Recognition of a YbaB/EbfC family protein by a minibinder

A tyrosine on a short helix marks one end of this binding site, which continues along the edge of a β-strand and across the nonpolar face of a neighbouring helix. The target was a YbaB/EbfC family nucleoid-associated protein from Pseudonocardiaceae, and the binder had 63 residues. All structures and outcomes described here were computed, and none was measured experimentally.

Target sequence: MPAGDTLGDVDDLQRIWERVAAIEESAWSHDGRVSASVGARGELRALELDPRVYRDHDAEALAKSIVDTVAEASRNARRLVLDEITPLLPRNATGAETDLAFEPLLHHLDRGGQ

Starting binder: MKYIEATVPVKDEDDDETQTVKVKIPFDEDEDPDDFPPEMLKQLLNIVKVVVKFLFKQRKKNN

Computed backbone of the complex, before any changes:
Amino acid sequence: MPAGDTLGDVDDLQRIWERVAAIEESAWSHDGRVSASVGARGELRALELDPRVYRDHDAEALAKSIVDTVAEASRNARRLVLDEITPLLPRNATGAETDLAFEPLLHHLDRGGQ
Amino acid sequence: MKYIEATVPVKDEDDDETQTVKVKIPFDEDEDPDDFPPEMLKQLLNIVKVVVKFLFKQRKKNN
């Protein structure tokens, strides 16, 4: 009988893909007035903004806060995806090798999603 | 609590895929609503829509 924790098992790979596909990560701006949520590919899905973020009518500061918050959420999502796929990688994989594996995984999720 | 909710469509011509971004602007009903005039809230939403579309365009170029 196969061990339940064997990472080469097709069912274990499917479970990893399901967890990756379900990733939704958030970040907040420094003052907590901007919140961004992204999916596993770092794609922006939702923004929540306290209207006080724009009290000073500074569009440039607002835009920067949104961009920075989304970038942080995207980094959080990427870290979670990498954590989920780490058992699938060679033990001595470098950051570059991990990055090269990242995009094909996301394309597989986009095509099947299932 | 009250909020303004918008959905920003972002279309990628290359992928034929249309995605949406949900935008929420909550505010506490106990706060003075005159502190957030409709013109300010509208301008806030317009800026958000512009930034969202910019982020999707930037992301596609990086793919």

In the starting model, the binder's second strand paired with the target's strand through backbone hydrogen bonds to Arg45, Leu47 and Leu49. The binder's helix lay across a surface that included target Leu44, Tyr54, Leu62, Ile66 and Val70, while a binder loop met target Pro51 and Arg52. Each mutant was made from the running best, initially this design, and compared with it.

1. Carrying E31D, the modelled complex appeared about as stable as the running best. Glutamate and aspartate at this binder loop position both formed a salt bridge with target Arg52, so the shorter acid evidently still reached its partner. The substitution was not kept.

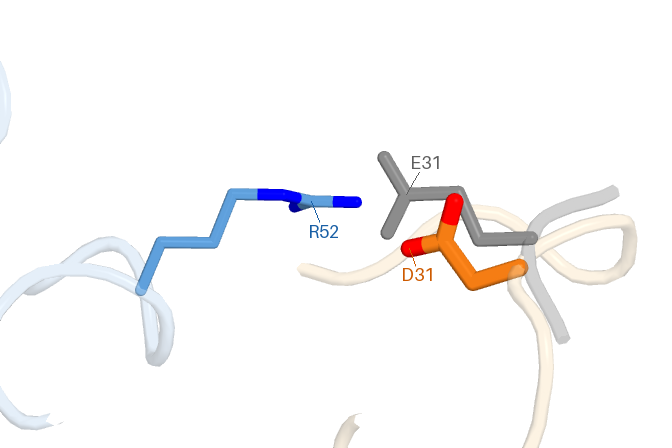
E31D beside target Arg52, with the old side chain in gray, the new one in orange and target residues in blue. Each close-up shows one of several predicted models, with close polar atoms joined by dashes; the text follows the consensus of the predictions, so the two can differ.

2. Carrying M40F+N63F, the binder formed a predicted interaction far weaker than that of the running best. Binder Met40, in the helix, had rested against target Tyr54 and His57, whereas the terminal Asn63 only grazed target Arg41 and Glu103. The mutant could not be placed reliably. A rigid ring may have fitted poorly where flexible methionine lay, but neither substitution was tested alone.

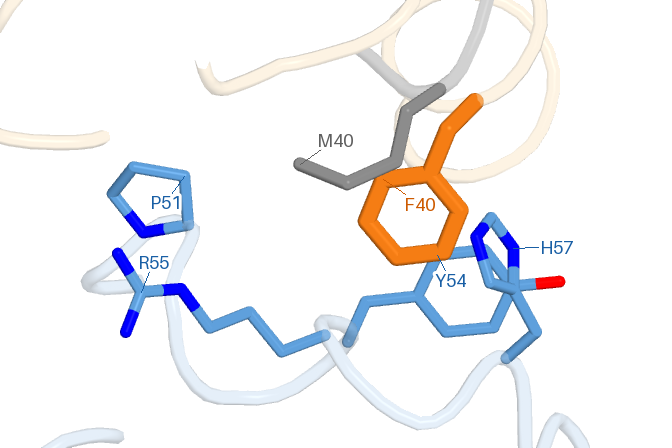
M40F laid onto the earlier design's pose, near target Pro51, Tyr54, Arg55 and His57.

3. In short, K22I+K24R was predicted to improve binding. Both binder strand positions retained their backbone hydrogen bonds, and the new Arg24 also lay against target Glu48. Isoleucine favors β-structure and may have steadied the strand, although the two contributions could not be separated. Binder Met40 lost its contacts and binder Gln43 its hydrogen bond to target Tyr54, yet this mutant became the running best.

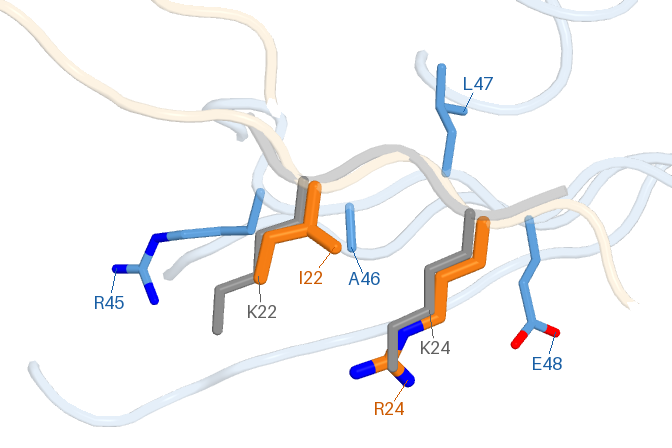
K22I+K24R along target Arg45, Ala46, Leu47 and Glu48.

4. Introducing E31R+F36Q brought a decline in predicted binding. In the binder loop, Arg31 gave up the salt bridge to target Arg52, and Gln36 touched target Tyr54 where phenylalanine had covered Pro51. Binder Ile25 and Phe27 also left that proline. Charge reversal, loss of nonpolar cover or both may have been responsible, and the pair was discarded.

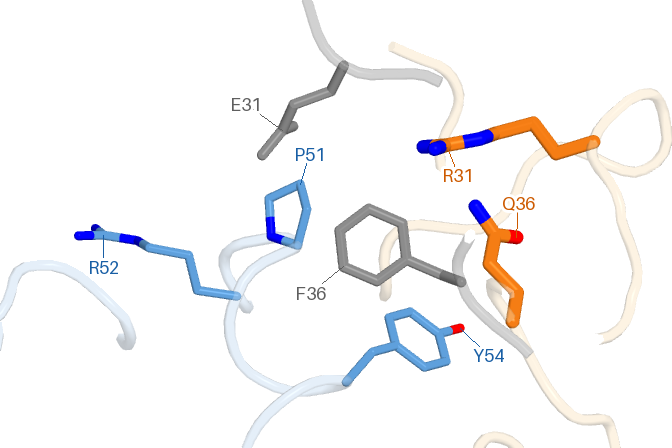
E31R+F36Q near target Pro51, Arg52 and Tyr54.

5. V21F was predicted to lower binding to the target. Valine at this binder strand position had contacted target Leu44, and phenylalanine reached Arg45 as well. The added contact did not explain the decline; possibly the ring suited the strand junction less well than a compact, β-branched side chain.

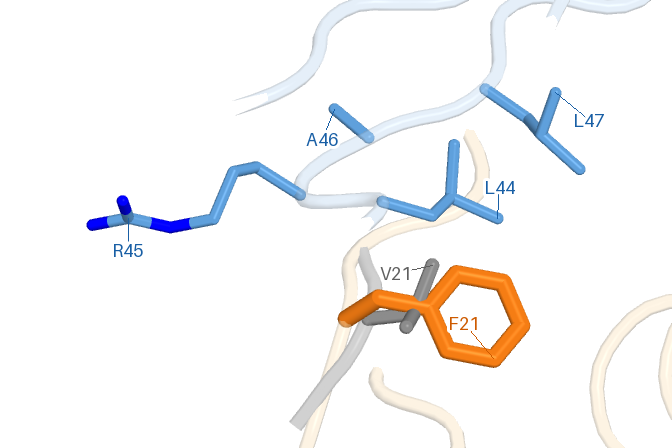
V21F beside target Leu44, Arg45, Ala46 and Leu47.

6. The Q43Y mutant's affinity was estimated to be close to that of the running best. Glutamine in the binder helix had leaned on target Tyr54, while the new ring met Ala59. Gains and losses of packing elsewhere seemed to offset one another, and Gln43 stayed.

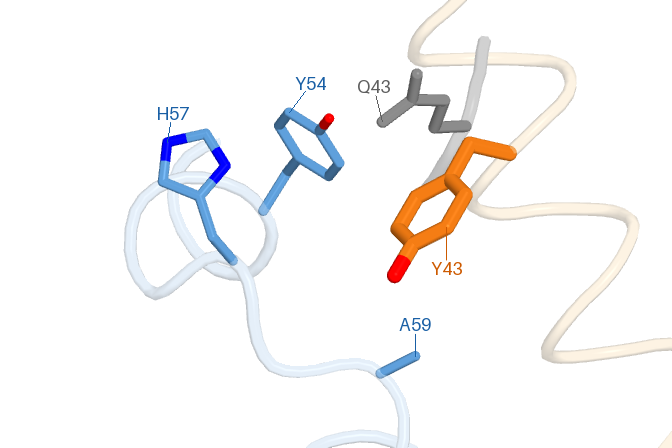
Q43Y near target Tyr54, His57 and Ala59.

7. With Q19H+L55V, the computed complex seemed as stable as the running best. Binder strand position 19 scarcely reached the target with either side chain. In the binder helix, valine preserved leucine's contacts with target Val67 and Val70, suggesting that a smaller aliphatic group sufficed. Neither substitution was retained.

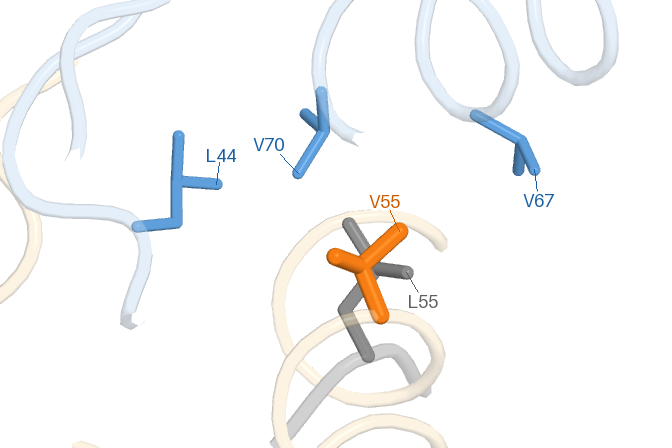
L55V facing target Leu44, Val67 and Val70.

8. The L44F+V48M binder was predicted to interact far more weakly than the running best. Binder Leu44 had nestled against target Val53, Tyr54 and Leu62, and binder Val48, one helical turn along, against target Leu49. No dependable bound arrangement emerged. Enlarging both side chains plausibly overfilled the centre of the interface, though either alone might have been to blame.

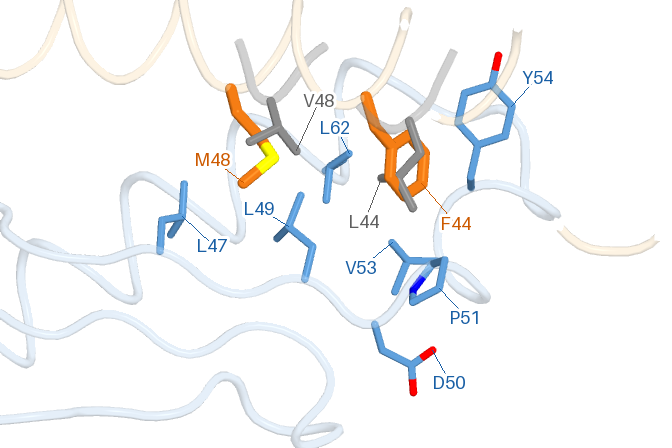
L44F+V48M among target Leu47, Leu49, Pro51, Val53, Tyr54 and Leu62.

9. The predicted verdict on V21D+F36W was much worse binding. The binder's Val21 and Phe36 had covered target Leu44 and Pro51 respectively, and the mutant's position on the target was uncertain. A carboxylate is costly to bury against leucine, and tryptophan needs more room than phenylalanine; either could have accounted for the result.

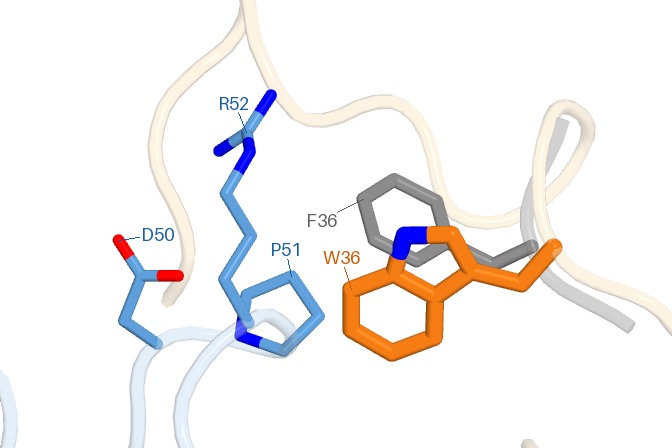
F36W laid onto the earlier design's pose, beside target Asp50, Pro51 and Arg52.

10. With L55Y introduced, predicted binding declined. Tyrosine in the binder helix kept leucine's contact with target Val70 and formed a hydrogen bond to Ser74, but lost Val67. Since valine had been tolerated here, this patch appeared to prefer aliphatic packing to a long ring with a polar tip.

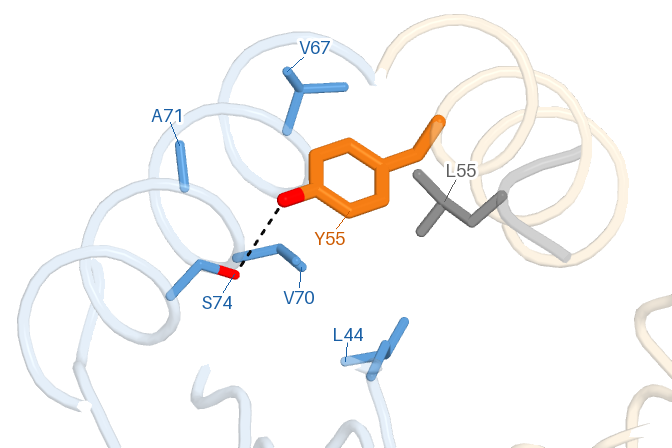
L55Y near target Val67, Val70, Ala71 and Ser74.

11. Introducing R24H left modelled binding essentially intact. Histidine maintained the binder strand's backbone hydrogen bonds to target Leu47 and Leu49 but lost the contact with Glu48. The main chain therefore seemed to matter more than the side chain at this position. Arg24 remained in the running best.

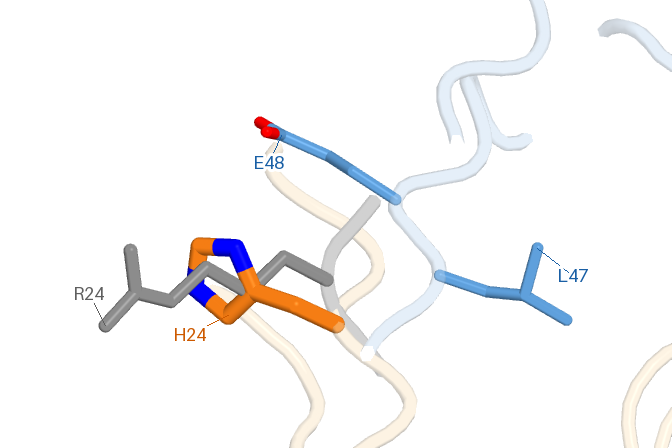
R24H beside target Leu47 and Glu48.

12. The estimated affinity of the F27L mutant was near that of the running best. Phenylalanine on the binder strand had touched target Pro51, whereas leucine made no lasting contact. The salt bridge from binder Glu31 to target Arg52 also disappeared, while packing shifted along the target strand. Neither lost interaction looked indispensable, but the mutant was not adopted.

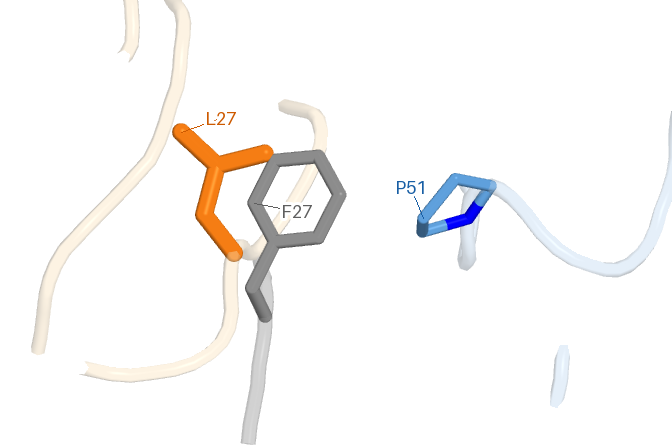
F27L near target Pro51.

13. Carrying Q43E+R59A, the complex appeared in the prediction to be as stable as the running best. In the binder helix, Glu43 added a hydrogen bond to its contact with target Tyr54. Ala59 removed a positive charge near target Arg41, but also surrendered a hydrogen bond to that residue's backbone and contact with target Glu43. These effects may have cancelled, and the pair was set aside.

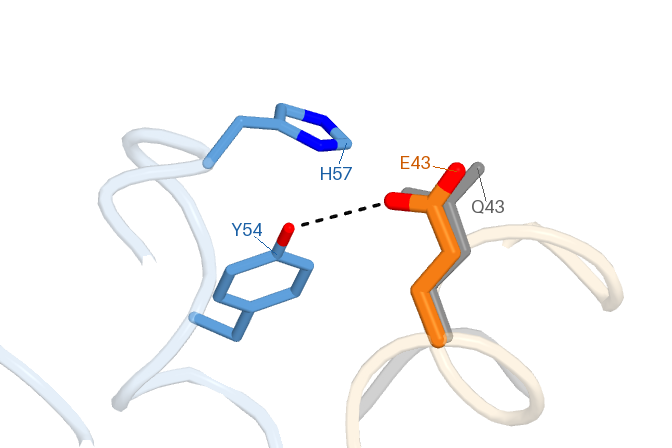
Q43E beside target Tyr54 and His57.

14. With I25W+V51F, the binder's computed interaction fell far short of that of the running best. Ile25 on the binder strand had met target Pro51, and Val51 on the binder helix had sat against target Ala63 and Ile66. The model found no convincing way to seat the mutant. Crowding by one or both aromatic rings was a reasonable explanation.

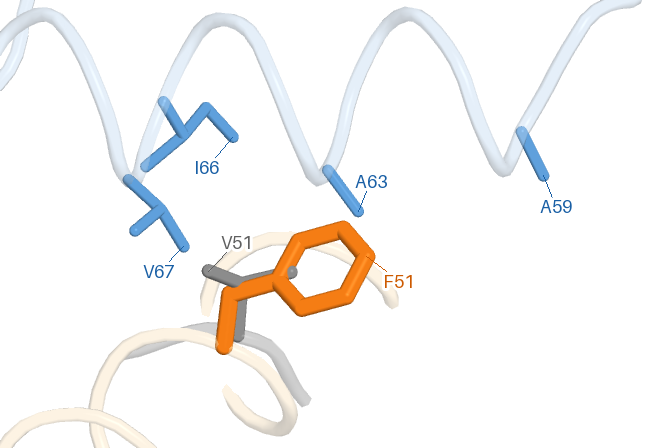
V51F facing target Ala59, Ala63, Ile66 and Val67.

15. The computed outlook for I25K was much worse binding. Lysine replaced the binder isoleucine that lay against target Pro51, and again no reliable complex was obtained. This single substitution showed the position to be sensitive, presumably because it needed a compact nonpolar group, whether to meet the target or to support the binder's own fold.

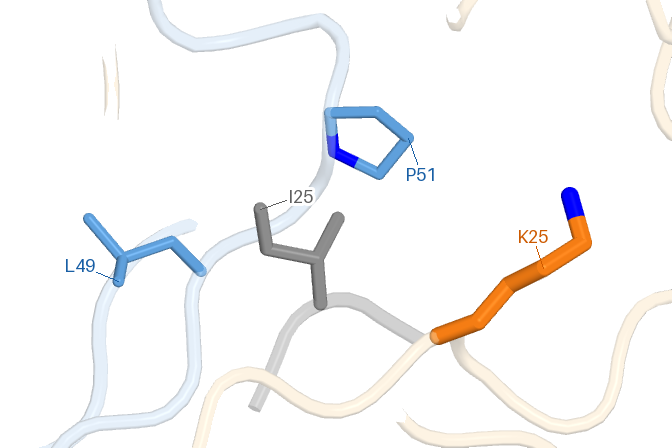
I25K laid onto the earlier design's pose, near target Leu49 and Pro51.

16. Introducing P26V+I47V gave an improvement in predicted binding. Binder Val26 kept proline's contact with target Glu48 and added a backbone hydrogen bond to Leu49. Proline lacks an amide hydrogen, so replacing it may have allowed the strand pairing to extend. In the binder helix, Val47 retained isoleucine's contacts with target Tyr54, Ala59 and Leu62. Binder Arg24 also gained a salt bridge to target Glu48, although binder Asp28 approached the like charge of target Asp50. The pair, whose effects were not isolated, became the running best.

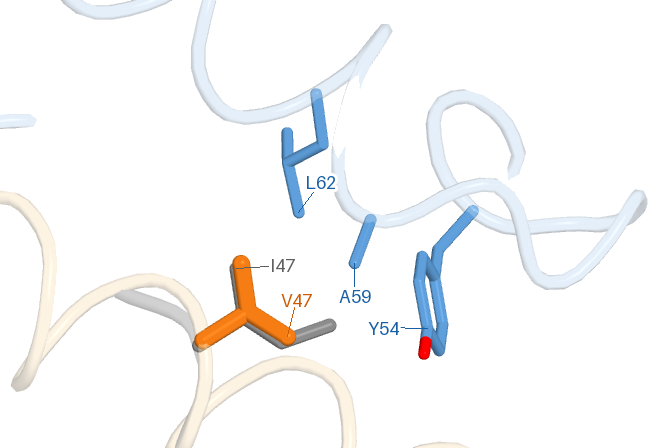
I47V against target Tyr54, Ala59 and Leu62.

17. P38D was expected to leave binding much as it was. Neither proline nor aspartate at this position, early in the binder helix, made persistent contact with the target, which was consistent with the neutral result. Pro38 stayed.

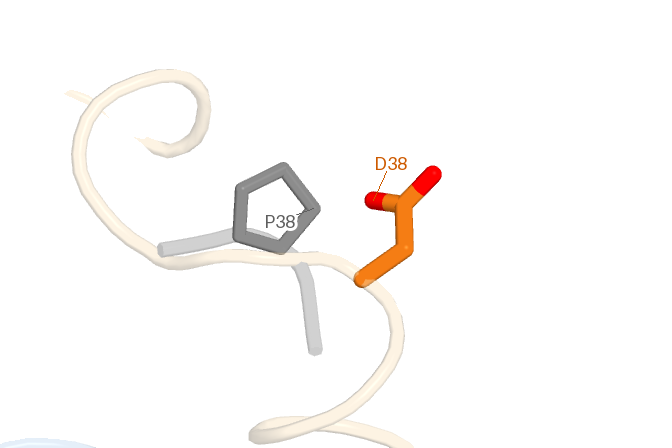
P38D, with no target residue close enough to be drawn.

18. The V21I mutant's affinity was calculated to be similar to that of the running best. Isoleucine on the binder strand contacted target Leu44 just as valine had. Set beside the phenylalanine result, this suggested a preference for β-branched aliphatic residues. Val21 was retained.

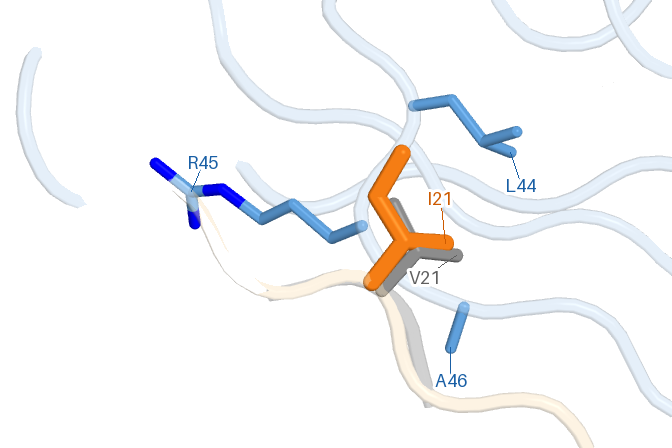
V21I beside target Leu44, Arg45 and Ala46.

19. Carrying R59W, the modelled complex appeared more stable than the running best. Arginine near the end of the binder helix had touched target Glu43 while placing its charge near target Arg41. Tryptophan lay against both residues and hydrogen-bonded to the Arg41 backbone. Alanine, tested together with Q43E, had brought no gain, so the benefit probably came from the indole's broad surface and hydrogen bond as well as relief of repulsion. The substitution was kept.

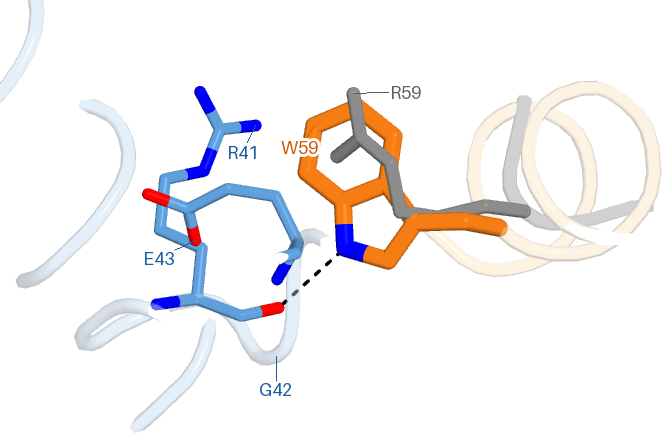
R59W at the target loop of Arg41, Gly42 and Glu43.

The best design overall carried K22I+K24R+P26V+I47V+R59W. It was predicted to bind far better than the starting design, with a confidently modelled interface.

Final binder: MKYIEATVPVKDEDDDETQTVIVRIVFDEDEDPDDFPPEMLKQLLNVVKVVVKFLFKQWKKNN

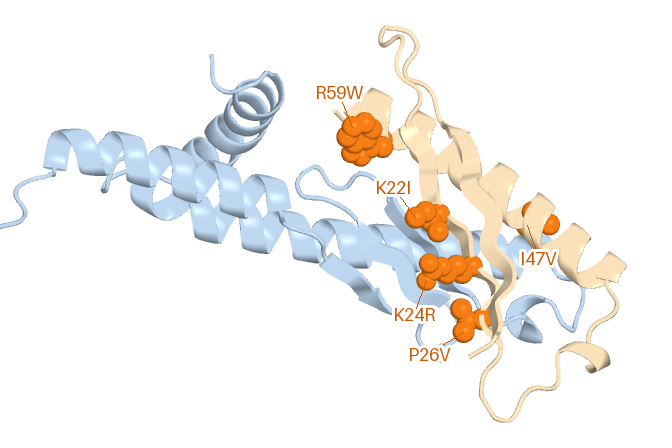
The whole final complex, with the target in pale blue, the binder in pale orange and side chains that differ from the start as orange spheres.

For this target, the predictions favored a binder strand whose backbone at positions 22, 24 and 26 paired with target Arg45, Leu47 and Leu49, with valine in place of proline at 26. They favored compact aliphatic side chains at binder positions 21 and 25, facing target Leu44 and Pro51, and at 44, 47, 48, 51 and 55, covering the surface from target Leu49 and Tyr54 to Val70. Around the rim, the best model had Phe36 on target Pro51, Met40 on target Tyr54, acids near target Arg52 and tryptophan at binder position 59 against the target's Arg41 loop; the rim salt bridges appeared less critical than the nonpolar core. The predictions argued against aromatic rings at binder positions 21 and 55 and lysine at 25 and, less certainly because those substitutions came in pairs, against added bulk in the central helix positions, an acid at 21, or arginine at 31 with a polar residue at 36.